The target is TusB, a subunit of a sulfurtransferase complex from Thalassotalea. Its sequence, possibly a single domain, is: MLHIIRQSPFQQDISHELACLLTSHDEVVLIDDGVYFCQCLHLQLLLDKSKTVYLVQEHAQARGISAAKGTLGITFDELSTLILEANKTLTWQT

The starting binder is a nanobody: QVKLEESGGGLVQAGRSLRLSCAASEHGAIITELGWFRQAPGKERESVAVINVGRGTTSYADSVKGRFTISRDNAKKTLYLQMNSLKPEDTAVYYCAALGGLRDSFSSWGQGTQVTVSS

Numbering is sequential along each chain and follows no antibody scheme. The target site combines strand residues Glu27, Tyr54, Leu72 and Ile74, helix residues Leu47, Glu78, Leu82 and Glu85, and loop residues including His25, Ser50 and Lys51.

All structures and effects on binding here are computational judgments, not measurements. Each round modifies the best design so far, the current lead, and only rounds predicted to be beneficial carry forward.

Problem: What does G101P in CDR3 do to the starting design?

Solution: It is predicted to be beneficial and becomes the current lead. Gly101 only grazes the target, whereas proline packs against target Leu82. Binder Arg55 also gains contact with target Leu47, though binder Asp104 loses its salt bridge to target Lys51. Proline may help by covering nonpolar surface and stiffening the loop.

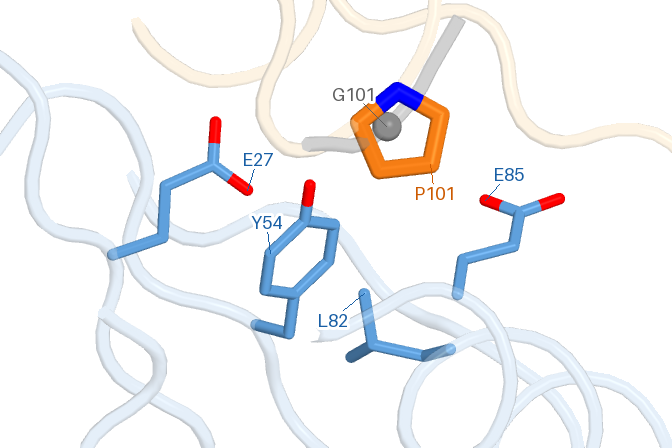
G101P is shown with the old residue gray, the new one orange, and target Glu27, Tyr54, Leu82 and Glu85 blue. In every panel, a dashed line is a polar contact in that particular model; only those that persist from model to model count as bonds in the text.

Problem: How does A29Y+G54I, spanning CDR1 and CDR2, fare?

Solution: The pair is predicted to be strongly deleterious. Binder position 29 stays peripheral. Ile54 reaches target Gly70 and Leu72, but other binder residues lose their packing on target Leu47, Tyr54 and Leu72, so the added bulk may unseat them.

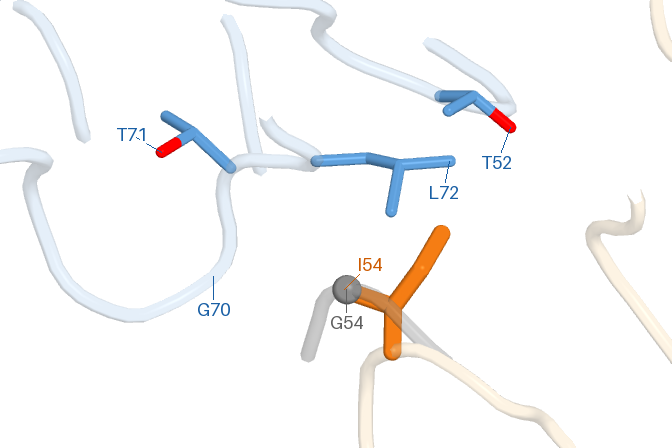
G54I appears beside target Gly70, Thr71 and Leu72.

Problem: What follows from T32R+R103D, in CDR1 and CDR3?

Solution: The change is predicted to be deleterious. Arg32 keeps threonine's contact with target Tyr54 and adds a salt bridge to target Glu27, but approaches the positive target Lys51. Asp103 loses arginine's backbone hydrogen bond to that lysine. Either cost could outweigh the gain.

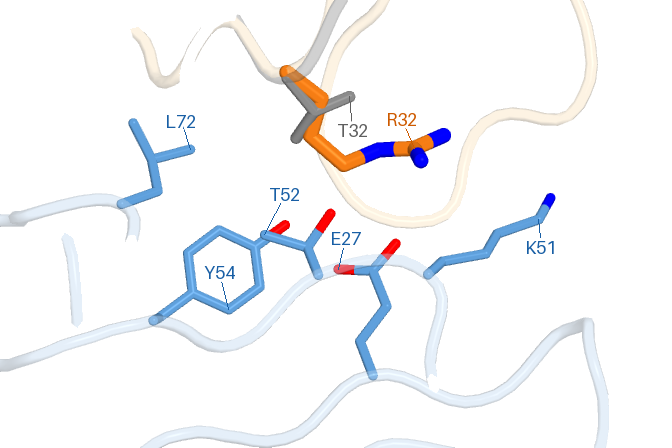
T32R is drawn with target Glu27, Lys51 and Tyr54.

Problem: What is the effect of L99Q in CDR3?

Solution: It is predicted to be neutral. Glutamine hydrogen-bonds to target Lys51, which leucine only brushes, while binder Arg55 loses its packing on target Leu47. A bond that competes with water may add little.

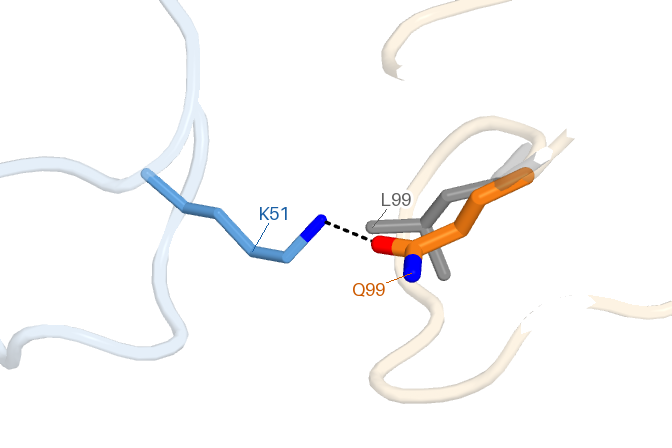
L99Q is shown with target Lys51.

Problem: How does P101H in CDR3 compare with the current lead?

Solution: Histidine is predicted to be deleterious. It keeps proline's contact with target Leu82 and hydrogen-bonds to target Glu27 and Glu85. However, binder Leu102 loses its backbone bond to Glu27, and binder Thr32 leaves target Tyr54. The new bonds seem to displace more useful contacts.

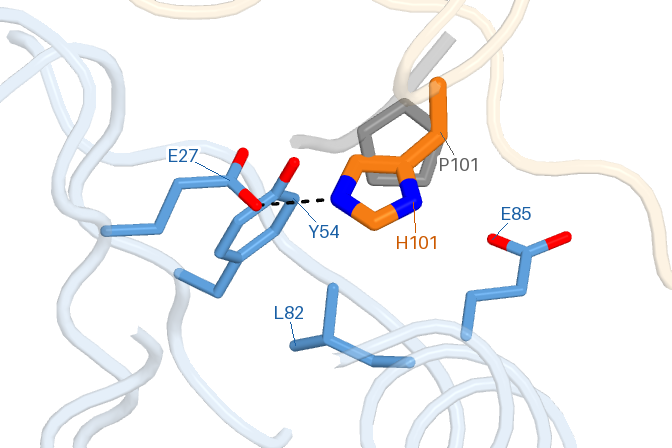
P101H appears among target Glu27, Tyr54, Leu82 and Glu85.

Problem: What happens with I31P+P101L, in CDR1 and CDR3?

Solution: This round is predicted to be strongly deleterious, with no reliable binding pose. In the lead, Ile31 skims target Leu72 and Pro101 rests on target Leu82. Adding one proline and removing another might reshape both loops.

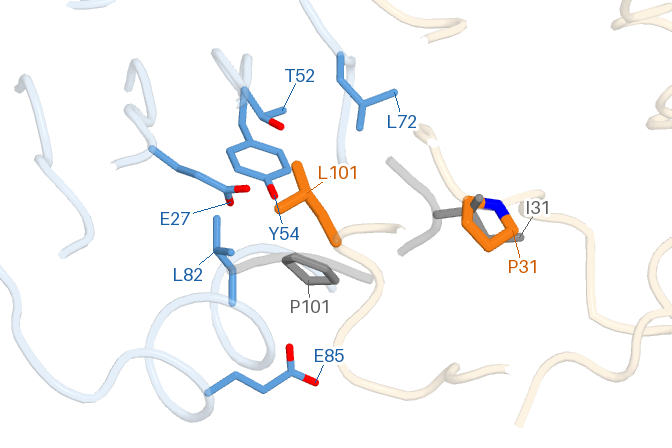
I31P+P101L is overlaid on the lead's pose near target Tyr54, Leu72 and Leu82.

Problem: How does CDR3 respond to L102R?

Solution: The predicted effect is neutral. Arginine trades leucine's backbone bond to target Glu27 for a salt bridge, and bonds to the backbone of target Leu82 and Glu85. Contacts lost elsewhere, with target Leu47, Lys51 and Tyr54, plausibly cancel these gains.

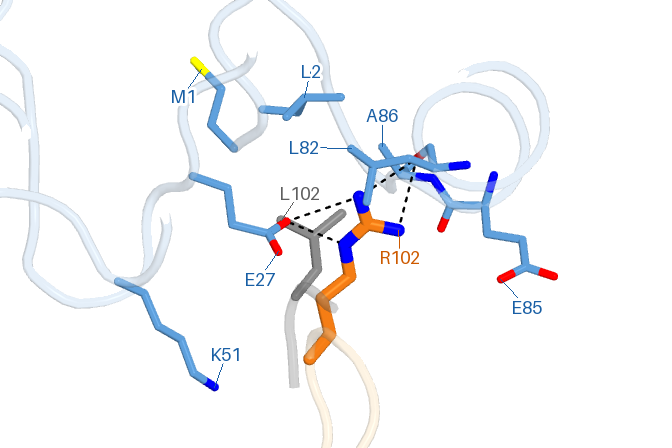
L102R is drawn with target Glu27, Leu82, Glu85 and Ala86.

Problem: What comes of R55A+P101N, in CDR2 and CDR3?

Solution: A strongly deleterious effect is predicted, and the binder cannot be placed with confidence. Alanine cannot reproduce Arg55's hydrogen bonds to the backbone of target Leu47, Ser50 and Lys51, and polar asparagine may suit target Leu82 less than proline does. Their contributions cannot be separated.

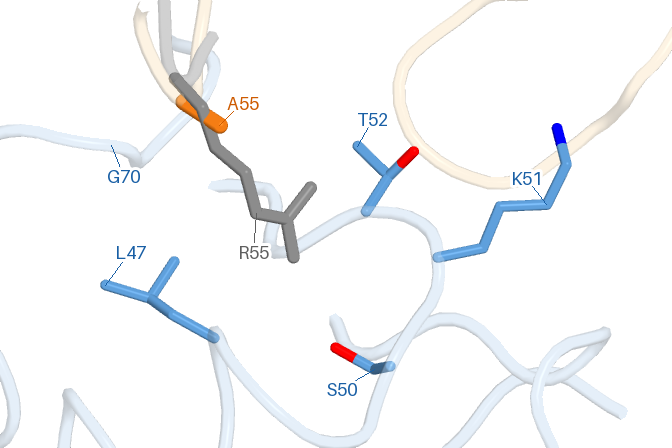
R55A is overlaid on the lead's pose beside target Leu47, Ser50 and Lys51.

Problem: What does I30W+P101A, in CDR1 and CDR3, do?

Solution: It is predicted to be strongly deleterious, leaving the pose uncertain. The lead's Ile30 lies against target Ile74 and Glu78, where tryptophan may be too large, although proline's contact with target Leu82 is also at stake.

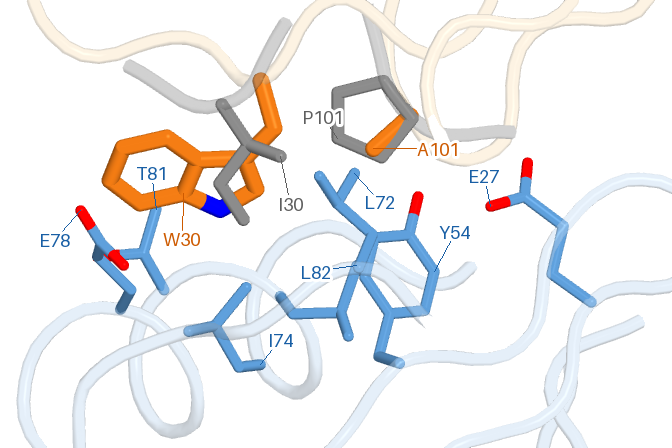
I30W+P101A appears with target Tyr54, Ile74, Glu78 and Leu82.

Problem: How does R55L+R103L, in CDR2 and CDR3, perform?

Solution: Together they are predicted to be deleterious. Leu103 preserves the backbone bond to target Lys51. Leu55 still touches target Gly70 but loses arginine's hydrogen bonds to the target backbone, making it the likelier cause.

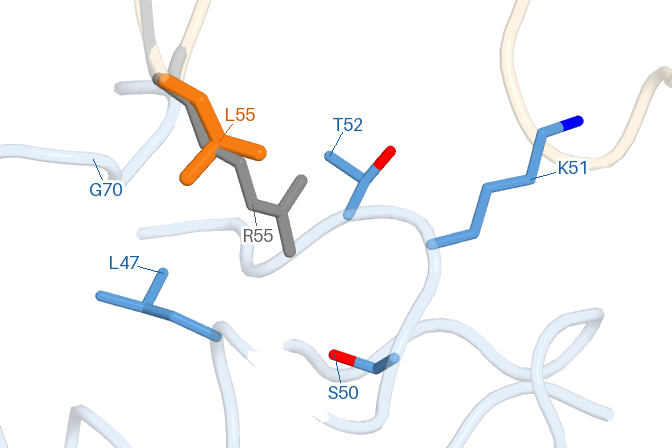
R55L is shown with target Leu47, Ser50, Lys51 and Gly70.

Problem: What about I30L+I31A, both in CDR1?

Solution: The pair is predicted to be deleterious. Binder residue 30 keeps target Ile74 but shifts from target Glu78 to Tyr54, residue 31 stays marginal, and binder Arg55 stops packing against target Leu47. Isoleucine's shape may matter for fit or loop support.

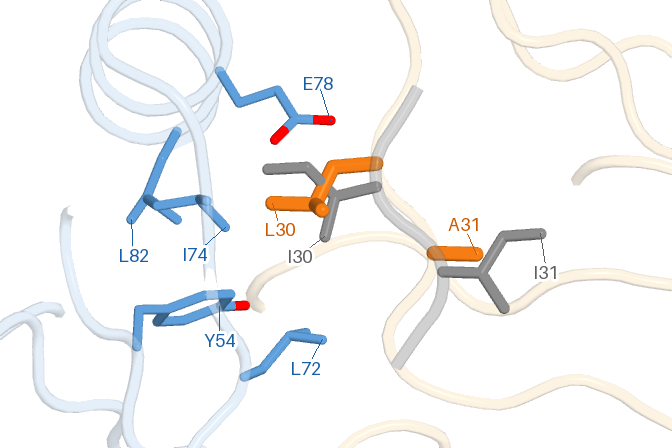
I30L+I31A is drawn near target Tyr54, Leu72, Ile74 and Glu78.

Problem: How does G54R+G100A, in CDR2 and CDR3, affect the current lead?

Solution: It is predicted to be strongly deleterious, and no dependable pose emerges. In the lead, Gly54 lightly meets target Gly70, Thr71 and Leu72, and Gly100 brushes target Lys51. Glycine can matter despite making little contact, since it leaves room and permits unusual backbone turns. Both rounds that enlarge binder position 54 fare badly, which suggests it should stay small, though neither isolates it.

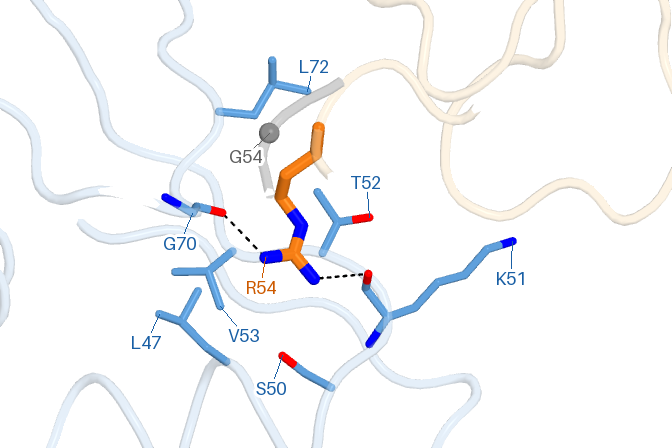
G54R is shown with target Leu47, Lys51, Gly70 and Leu72.

Problem: What results from N52D+R55K in CDR2?

Solution: The combination is predicted to be beneficial, and both substitutions join the current lead. Lys55 retains arginine's backbone partners, target Leu47, Ser50 and Lys51, while Asp52, like asparagine, hardly meets Lys51. These unchanged contacts do not explain the gain, though aspartate might attract that lysine from a distance.

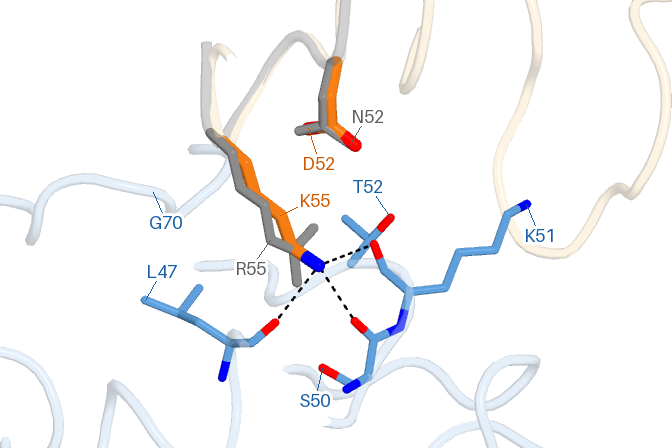
N52D+R55K appears beside target Leu47, Ser50, Lys51 and Gly70.

Problem: What is the effect of V53D in CDR2?

Solution: Aspartate is predicted to be strongly deleterious, leaving the binder without a trustworthy placement. The lead's Val53 rests against target Leu72. A carboxylate there would probably have to shed water beside a nonpolar side chain that offers no hydrogen bond in return.

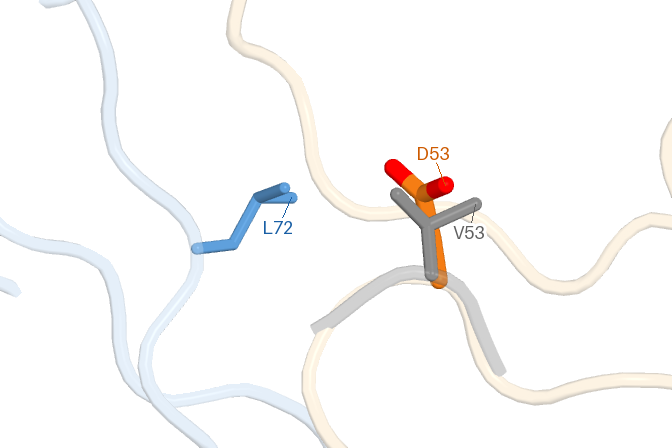
V53D is overlaid on the lead's pose next to target Leu72.

Problem: How does L99R+P101A, both in CDR3, fare?

Solution: This round is predicted to be neutral, so the lead keeps Leu99 and Pro101. Where leucine hardly reaches the target, Arg99 forms a salt bridge with target Glu27, but it also brings its positive charge near target Lys51. Ala101 lies against target Tyr54 instead of Leu82, which binder Ile30 and Leu102 now cover. Gains and losses appear to balance.

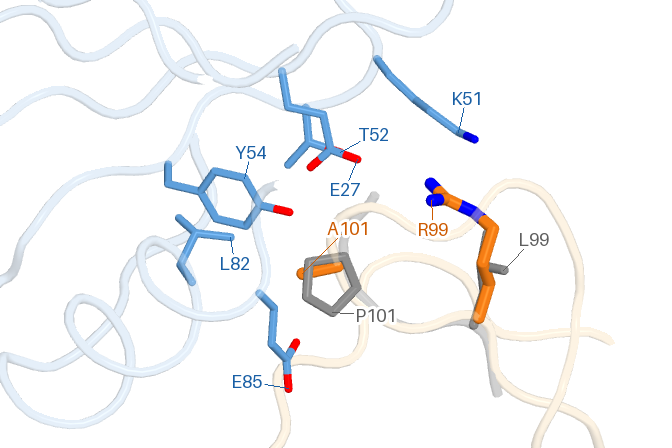
L99R+P101A is drawn with target Glu27, Lys51, Tyr54 and Leu82.

Problem: What follows from G100S+L102P in CDR3?

Solution: A deleterious effect is predicted. Ser100 finds no lasting partner, where glycine grazed target Lys51. Pro102 touches target Glu85 but gives up leucine's packing against target Glu27 and Ala86. Lacking a backbone NH, proline also cannot donate the hydrogen bond to Glu27, and unlike arginine it offers no salt bridge instead, which may explain the decline.

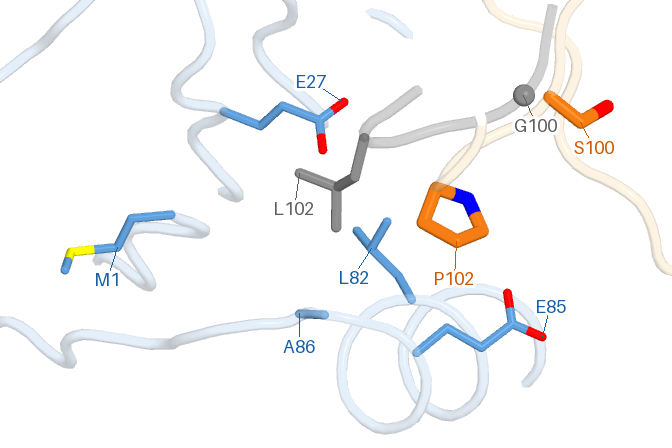
G100S+L102P is shown near target Glu27, Leu82, Glu85 and Ala86.

Problem: What happens with V53L+G100R, in CDR2 and CDR3?

Solution: The pair is predicted to be beneficial, and both substitutions are kept. Leu53 stays nonpolar but touches target Leu72 less than valine does. Arg100 replaces a nearly contactless glycine and forms a salt bridge with target Glu85. Binder Pro101 also gains target Tyr54, while binder Lys55 leaves target Gly70. The salt bridge is a plausible source of the benefit, but neither substitution is tried alone.

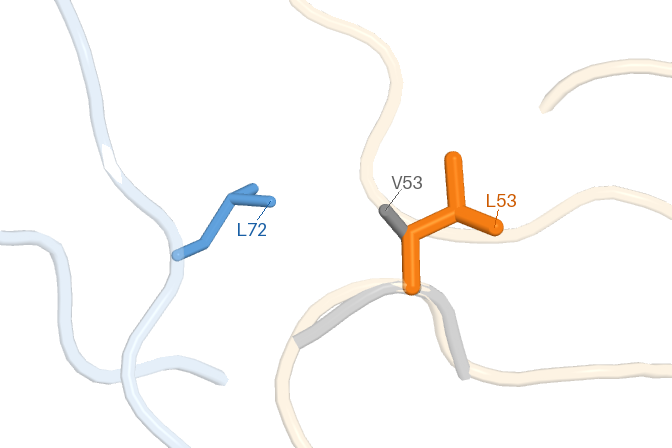
V53L appears beside target Leu72.

The best design overall carries N52D+V53L+R55K+G100R+G101P. It is predicted to be far better than the starting nanobody, with a confidently modelled interface. Its sequence is: QVKLEESGGGLVQAGRSLRLSCAASEHGAIITELGWFRQAPGKERESVAVIDLGKGTTSYADSVKGRFTISRDNAKKTLYLQMNSLKPEDTAVYYCAALRPLRDSFSSWGQGTQVTVSS

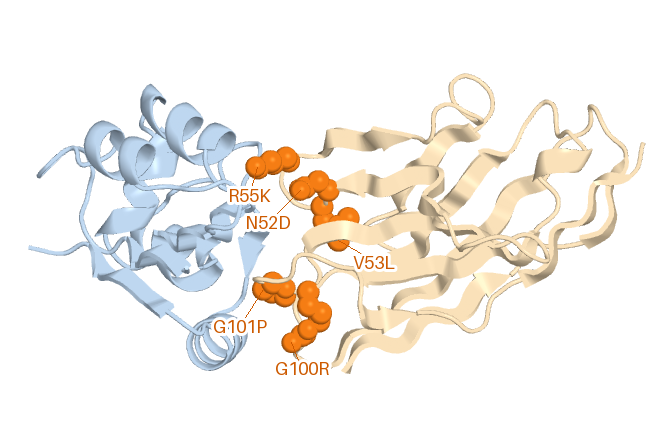
The whole final complex is shown with the target pale blue, the binder pale orange, and the side chains that differ from the start as orange spheres.

Against this target, the predictions favor a binder that engages with all three CDRs. In CDR1, they favor Ile30 against target Ile74 and Glu78, and compact Thr32 against target Tyr54. In CDR2, they favor lysine or arginine at 55, donating hydrogen bonds to the backbone of target Leu47, Ser50 and Lys51, alongside a nonpolar residue at 53 and glycine at 54.

In CDR3, the preferred arrangement pairs Arg100 with target Glu85 and sets a small nonpolar residue such as Pro101 against target Tyr54 and Leu82. The backbones of binder Leu102 and Arg103 bond to target Glu27 and Lys51 respectively, and acidic binder Asp104 engages target His25 and Lys51.

The predictions disfavor aspartate at binder position 53 and histidine at 101. Paired substitutions also argue, less directly, against bulk at 30 or 54, nonpolar residues at 55, and proline at 31 or 102. A new polar contact is not expected to help when it displaces existing ones or crowds target Lys51 with positive charge.